# Nanobody side chains at the surface of a bacterial YCII-related domain-containing protein

The target was a YCII-related domain-containing protein from bacteria.

Target sequence: MNLWQYLNFVNKAEEMEMGKQLVLVGLVEPKKDKVEAFNEWYLGNHVEDTFNCPAITSVRCFKAQKGFLGDAPSGYMTIYEFEVEDAEVAEKLLGEYQSDPDSWEKREPNNGSMEIVGAGWYLEEIAFS

Starting nanobody, numbered sequentially along its chain: QVQLVESGGGLVQAGGSLRLSCAASGFTFSNTIFRWYRQAPGKEREWVAAIDIDLGLIYYADSVKGRFTISRDNAKNTVYLQMNSLKPEDTAVYYCNVLWGRPVLGVDSYWGQGTQVTVSA

Co-folded model of the target and the binder:
């Protein structure tokens, strides 16, 4: 094995050991007649506040532009990237964070302005870049 | 419909005790954090104690630590605040609050109507 073959082998092994990205995908929209309350709370405060959770490494909120096959499933999609790879560990960390008084949002949650259309944990299977 | 009903308030002399109750209905006790707040006249509402039902984590504000104890009865969907060694500065309207729902995805905050606690010198 020459040096180039060795370096390529080591690099491939390291790529195989890299962690996989866990995400939580939330499909949400304002409730009927509560669009302004949703915008003020969810878009104006809540999404940013979720980033204070140490287990979350990225939060991106997307507004639906149009459907591709049928309608878009919700008005908004928020994607949360997590430091850990296990959804049950991530859920435990989220619960511990929310229960700690030091982590509570300074503004009250907006009761019932949002409908959760769907949500799920996804672990990266493959990626290209 | 979520409802929270506080009871157990009243007039008590300094050094006395009271037990507040918060009876909850309209949701399940999972994914729930119960909080006790109080508001004295002319002051901002402040948290006093909290319990995470699923994790069993309990927190107290420094001003009440060692004197107040939060507890629960899951069969009755009720949370309690045992208040011992009461001081005149504990005089306030006490509110039960619940945070309910999944963190990050969305939680709702619901308030009770409050119960008056008055501690006389």

All structures and binding outcomes described here were predicted by computation, and none was measured in an assay.

## The CDR3 tip and the CDR2 flank

The first round made the swaps Y59L+V104W in the binder. Y59, in CDR2, had rested against target S99 and P101, while V104, in CDR3, had packed against target T50, Y80 and L94 and hydrogen-bonded through its backbone to H46 and Y80. Predicted binding was far weaker, and the starting design remained the current lead. The variant could not be placed reliably on the target. Tryptophan may have been too large for the valine's site, although the loss of the tyrosine could also have mattered.

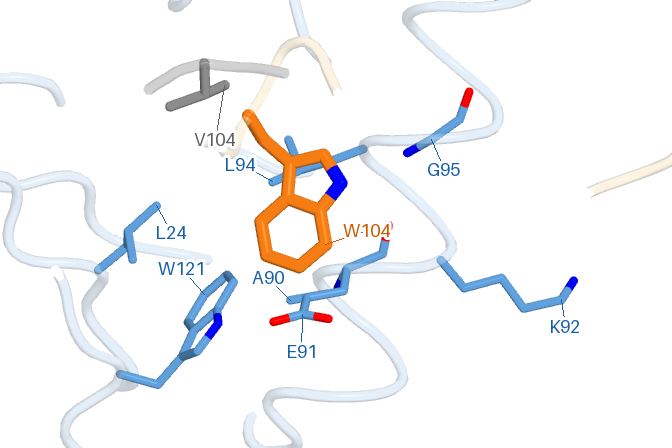
Binder swap V104W, overlaid on the earlier pose near target L24, E91, L94 and W121, with the old side chain in gray, the new one in orange and target residues in blue. These views use one predicted model apiece and draw its polar contacts as dashes; a bond that most other predictions lack is treated as absent in the text.

Round 2 introduced L105F+V107M in CDR3, where L105 had touched target A119 and V107 had only grazed target Q98 and P109. The pair was predicted to strengthen binding and was carried forward. Binder F105 lay across target G26, V28, M114, I116 and A119, while M107 packed against target Q98 and formed a backbone-to-backbone hydrogen bond with N110. Binder V104 lost its contact with target T50. The aromatic ring probably covered this nonpolar strand surface more fully than leucine had, but either swap could have supplied the gain.

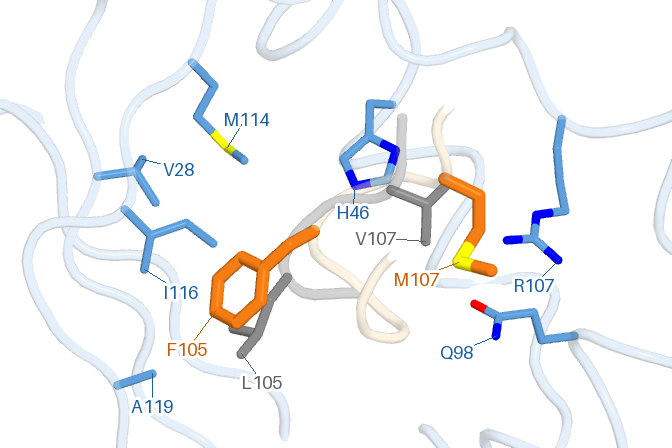
Binder swaps L105F+V107M among target V28, Q98, M114, I116 and A119.

In round 3, I33Y+L55H replaced a CDR1 isoleucine that sat against target Q98 and S99 and a CDR2 leucine that covered target G95 and E96. The calculation strongly disfavored the pair and gave no dependable binding mode. Aliphatic side chains may have fitted this helical surface better than rigid, more polar rings.

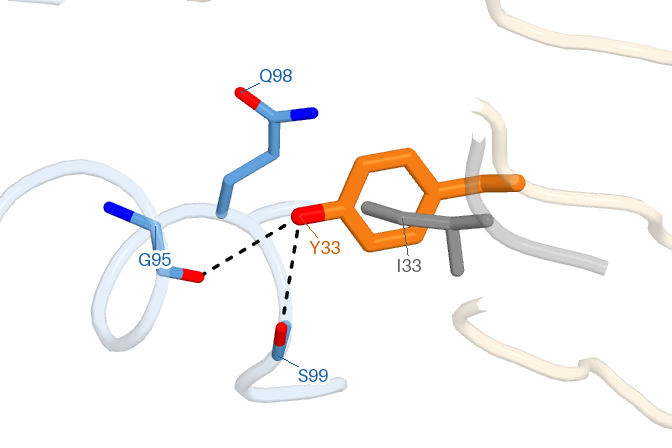
Binder swap I33Y beside target G95, Q98 and S99.

Round 4 combined Y59N+G106R. In the current lead, binder Y59 spanned target S99, D100 and P101, and G106 in CDR3 lay just within reach of target W41, H46 and N110. Predicted affinity was much lower. With no reliable complex to inspect, the cause remained uncertain: asparagine offered less packing surface than tyrosine, and arginine may have found no room where glycine had been.

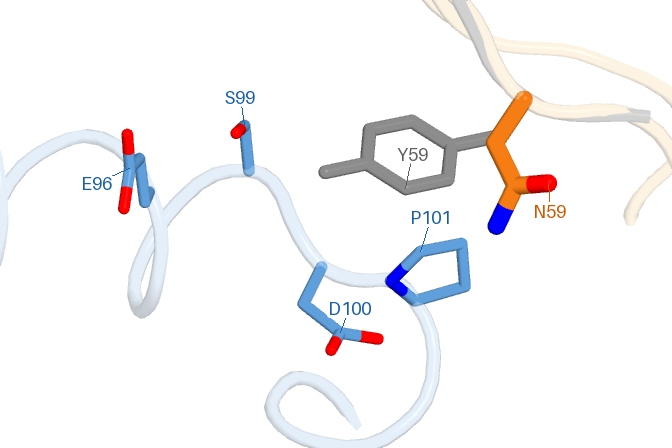
Binder swap Y59N, overlaid on the earlier pose, with target E96, S99, D100 and P101.

Round 5 placed acidic residues in CDR3 through L99D+P103E. Binder L99 had leaned on target W104, and P103 on target L94 and Q98. The change was computed to be highly unfavorable. Binder D99 held no stable contact, and E103 merely brushed target Q98 and I116. Other contacts shifted, with binder Y37 gaining a hydrogen bond to target W104 and binder F105 losing target M114. Carboxylates, which are costly to remove from water, were probably poor substitutes for nonpolar packing.

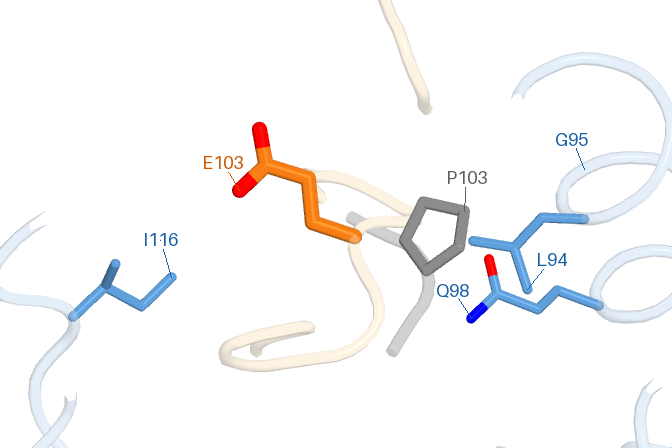
Binder swap P103E near target L94, G95, Q98 and I116.

G101N+V104I followed in round 6. Binder G101 had lightly touched target Q98, while V104 had packed against target Y80 and L94, with backbone hydrogen bonds to H46 and Y80. Predicted binding was weaker than for the current lead. Binder I104 added contacts with target L24 and T50 but lost the hydrogen bond to Y80. Binder N101 found no lasting partner, and M107 left target Q98. The added bulk may have displaced the loop, trading backbone geometry for side-chain contact.

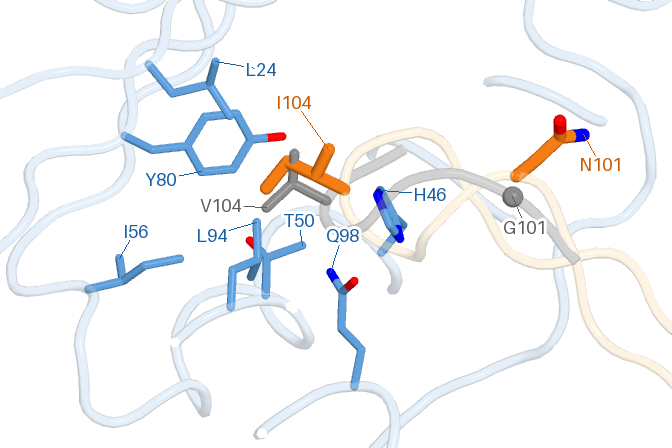
Binder swaps G101N+V104I with target L24, H46, T50, Y80, L94 and Q98.

Round 7 tested Y59D+G106K, again replacing the binder tyrosine over target S99, D100 and P101 and the glycine near target W41, H46 and N110. The swaps were predicted to weaken binding greatly, and no trustworthy pose emerged. As in round 4, a short polar residue at 59 came with a long cation at 106, so their effects could not be separated.

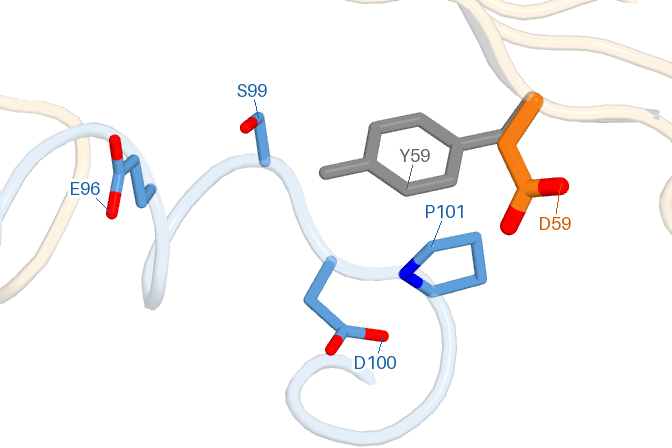
Binder swap Y59D, superimposed on the earlier pose beside target E96, S99, D100 and P101.

## Around target E96, S99 and W104

Round 8 made the swaps L57R+D108Q. Binder L57, in CDR2, had packed against target E96, and D108, in CDR3, had hydrogen-bonded to target N110. Predicted affinity was lower. Binder R57 formed a salt bridge with target E96, whereas Q108 still touched target N110 but without the hydrogen bond. Surface salt bridges often contribute little, and this one may not have repaid the lost bond.

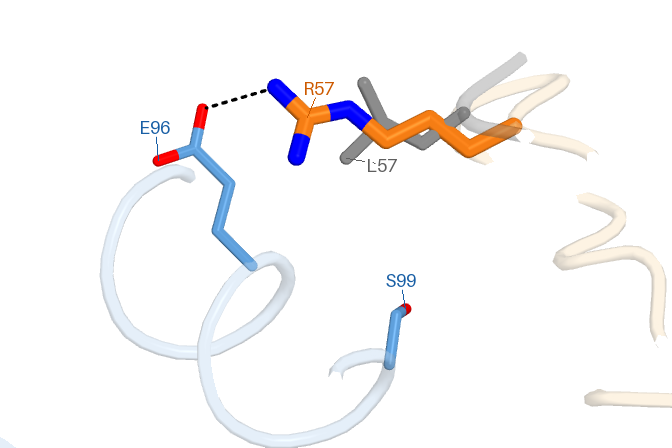
Binder swap L57R next to target E96 and S99.

In round 9, R35Y+L99I altered binder residues in CDR1 and CDR3 that both lay against target W104. The result was computed to be very unfavorable, and the binding mode was left uncertain. A rigid ring or a β-branched side chain may have fitted poorly around the target's indole.

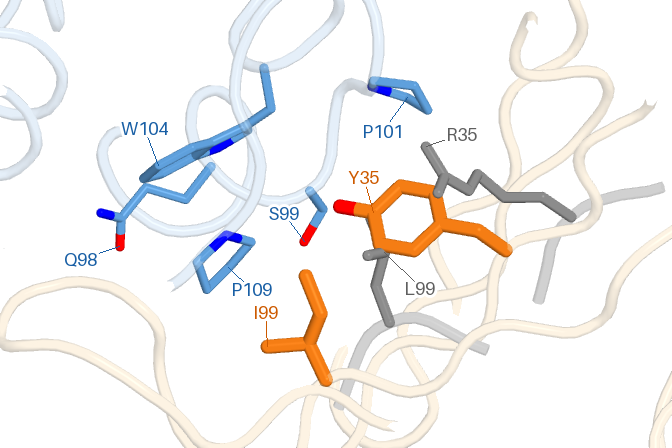
Binder swaps R35Y+L99I with target Q98, P101, W104 and P109.

Round 10 paired I33L+Y59V, at binder positions that had contacted target Q98 and S99, and target S99 through P101, respectively. The calculation disfavored this variant. Binder L33 kept its partners and also reached target W104, and binder D52 exchanged packing for a hydrogen bond with target S99. Binder V59, however, retained only target P101, so the smaller footprint at 59 was a plausible cause.

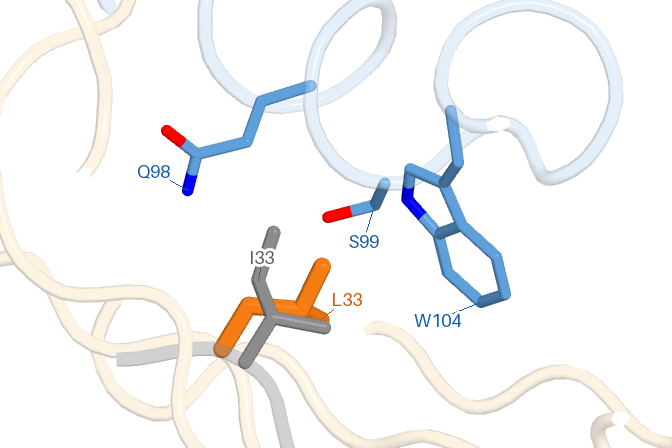
Binder swap I33L with target Q98, S99 and W104.

Round 11 brought A50F+P103E. Binder A50, in CDR2, had sat against target W104, and P103 against target L94 and Q98. Predicted binding was much weaker, with no well-defined complex. Phenylalanine may have crowded the target tryptophan, while glutamate again put a charge where proline had provided nonpolar contact.

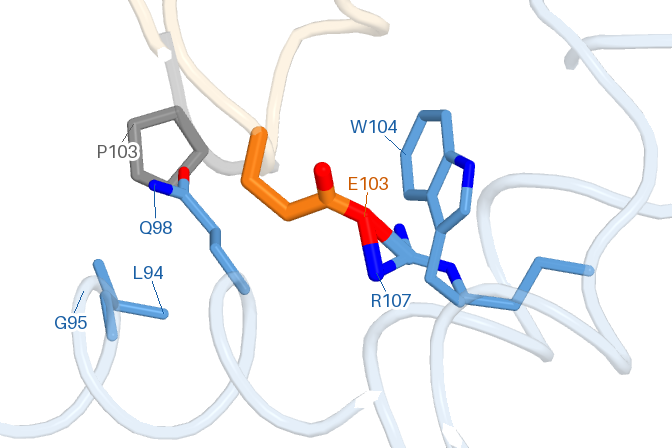
Binder swap P103E amid target L94, Q98, W104 and R107.

In round 12, D52P+M107W changed a CDR2 aspartate that touched target S99 and the CDR3 methionine that met target Q98 and bonded to the N110 backbone. Predicted affinity was far lower, and the nanobody could not be positioned with confidence. Proline could have distorted CDR2, or tryptophan could have been too bulky for a site that accepted flexible methionine.

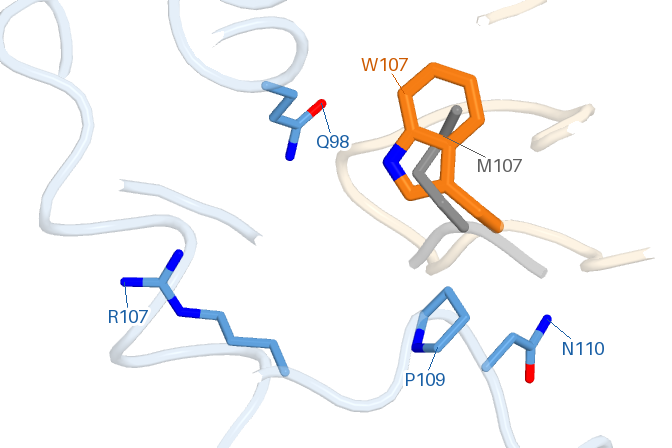
Binder swap M107W near target Q98, R107, P109 and N110.

Round 13 removed arginines from the binder with R35M+R102S. R35 had packed against target W104, whereas R102 only skimmed target Q98 in the current lead. The pair was strongly disfavored by the calculation. Both new residues kept those contacts, and the only loss was between binder Y59 and target D100. The contacts did not explain so large an effect.

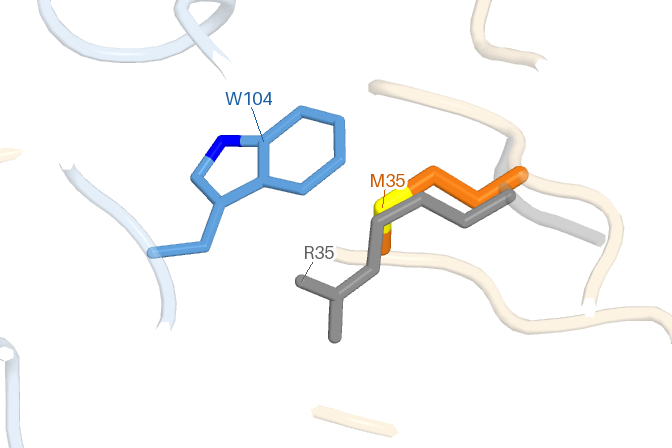
Binder swap R35M beside target W104.

## The sides of CDR3 and target Q98, R107 and P109

Round 14 applied T32S+S109E to the current lead, still the design from round 2, in which neither T32 in CDR1 nor S109 in CDR3 touched the target consistently. The change was computed to be favorable, and both swaps were kept. Binder E109 packed against target P109, while S32 remained without a steady partner. The longer side chain may have extended the edge of the interface, though its contribution was not isolated.

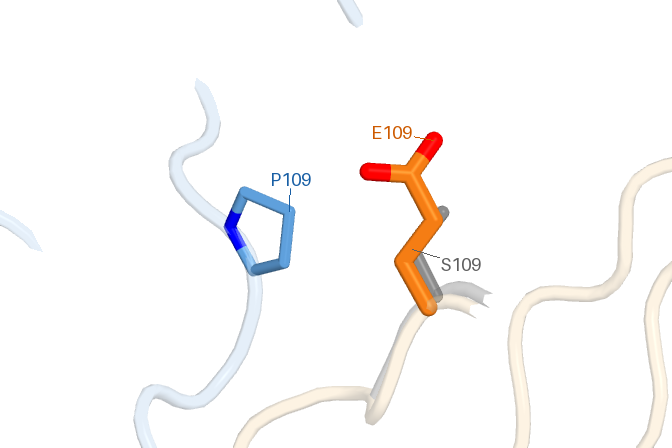
Binder swap S109E beside target P109.

Round 15 examined R102K+P103I. In the updated lead, binder R102 formed a salt bridge with target E91, and P103 rested on target L94. Predicted affinity was higher, and this variant became the current lead. Binder K102 gave up the salt bridge, but I103 packed against target Y97, Q98 and R107 and hydrogen-bonded through its backbone to Q98. Backbone hydrogen bonds also appeared from binder G101 to target Q98 and from binder V104 to target Y80, and binder L99 regained target W104. Unlike proline, isoleucine has a backbone NH, and unlike glutamate it is nonpolar, a combination that may have helped the loop settle.

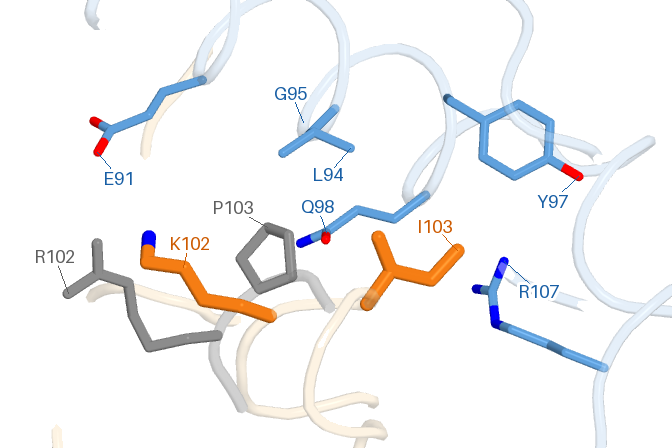
Binder swaps R102K+P103I with target E91, L94, Y97, Q98 and R107.

Round 16 tried Y59F+L99Y, where binder Y59 had covered target S99, D100 and P101 and L99 had contacted target W104. These swaps were predicted to weaken binding and were not retained. Binder Y99 kept target W104 and added a hydrogen bond to R107, while binder F59 lost target D100. The hydroxyl at 59 may have mattered, or the ring at 99 may have fitted less comfortably than leucine.

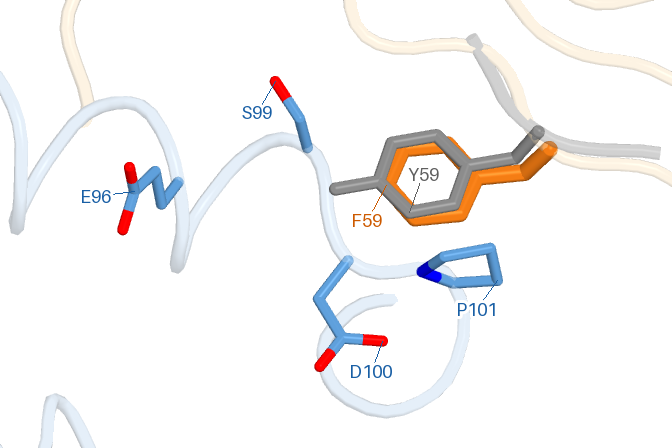
Binder swap Y59F with target E96, S99, D100 and P101.

## The interface as a whole

The best design came from round 15 and carried T32S+R102K+P103I+L105F+V107M+S109E. Its predicted binding was far stronger than that of the starting nanobody, and its interface was modelled with confidence.

Final sequence: QVQLVESGGGLVQAGGSLRLSCAASGFTFSNSIFRWYRQAPGKEREWVAAIDIDLGLIYYADSVKGRFTISRDNAKNTVYLQMNSLKPEDTAVYYCNVLWGKIVFGMDEYWGQGTQVTVSA

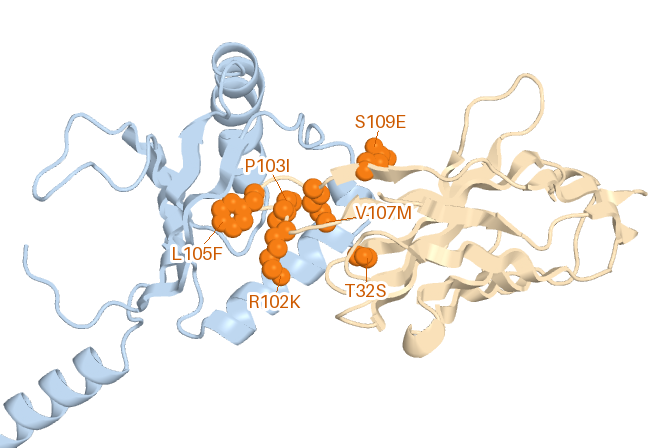
The whole final complex, with the target in pale blue, the binder in pale orange and the side chains that differ from the start as orange spheres.

The predictions favored a hydrophobic CDR3 tip held by backbone hydrogen bonds to target H46, Y80, Q98 and N110. On the binder, this meant isoleucine at 103 against target Y97 and Q98, a compact valine at 104 against target L24, Y80 and L94, phenylalanine at 105 over target G26, I116 and A119, and flexible methionine at 107 beside target Q98. Glycines stayed at binder 101 and 106, as did the aspartate at 108 that hydrogen-bonded to target N110.

Elsewhere, the calculation favored keeping binder R35, W47, the small A50 and L99 around target W104, aliphatic residues at binder 33, 55 and 57 along target G95 to S99, and tyrosine at binder 59 over target S99 to P101.

Because every swap came paired with another, advice on single positions remained an inference. Within that limit, the predictions argued against added bulk at binder 50, 104 or 106, acidic residues at 99 or 103, and smaller replacements for Y59. A new salt bridge or extra side-chain contact was not enough to raise predicted affinity in variants that also lost an existing hydrogen bond.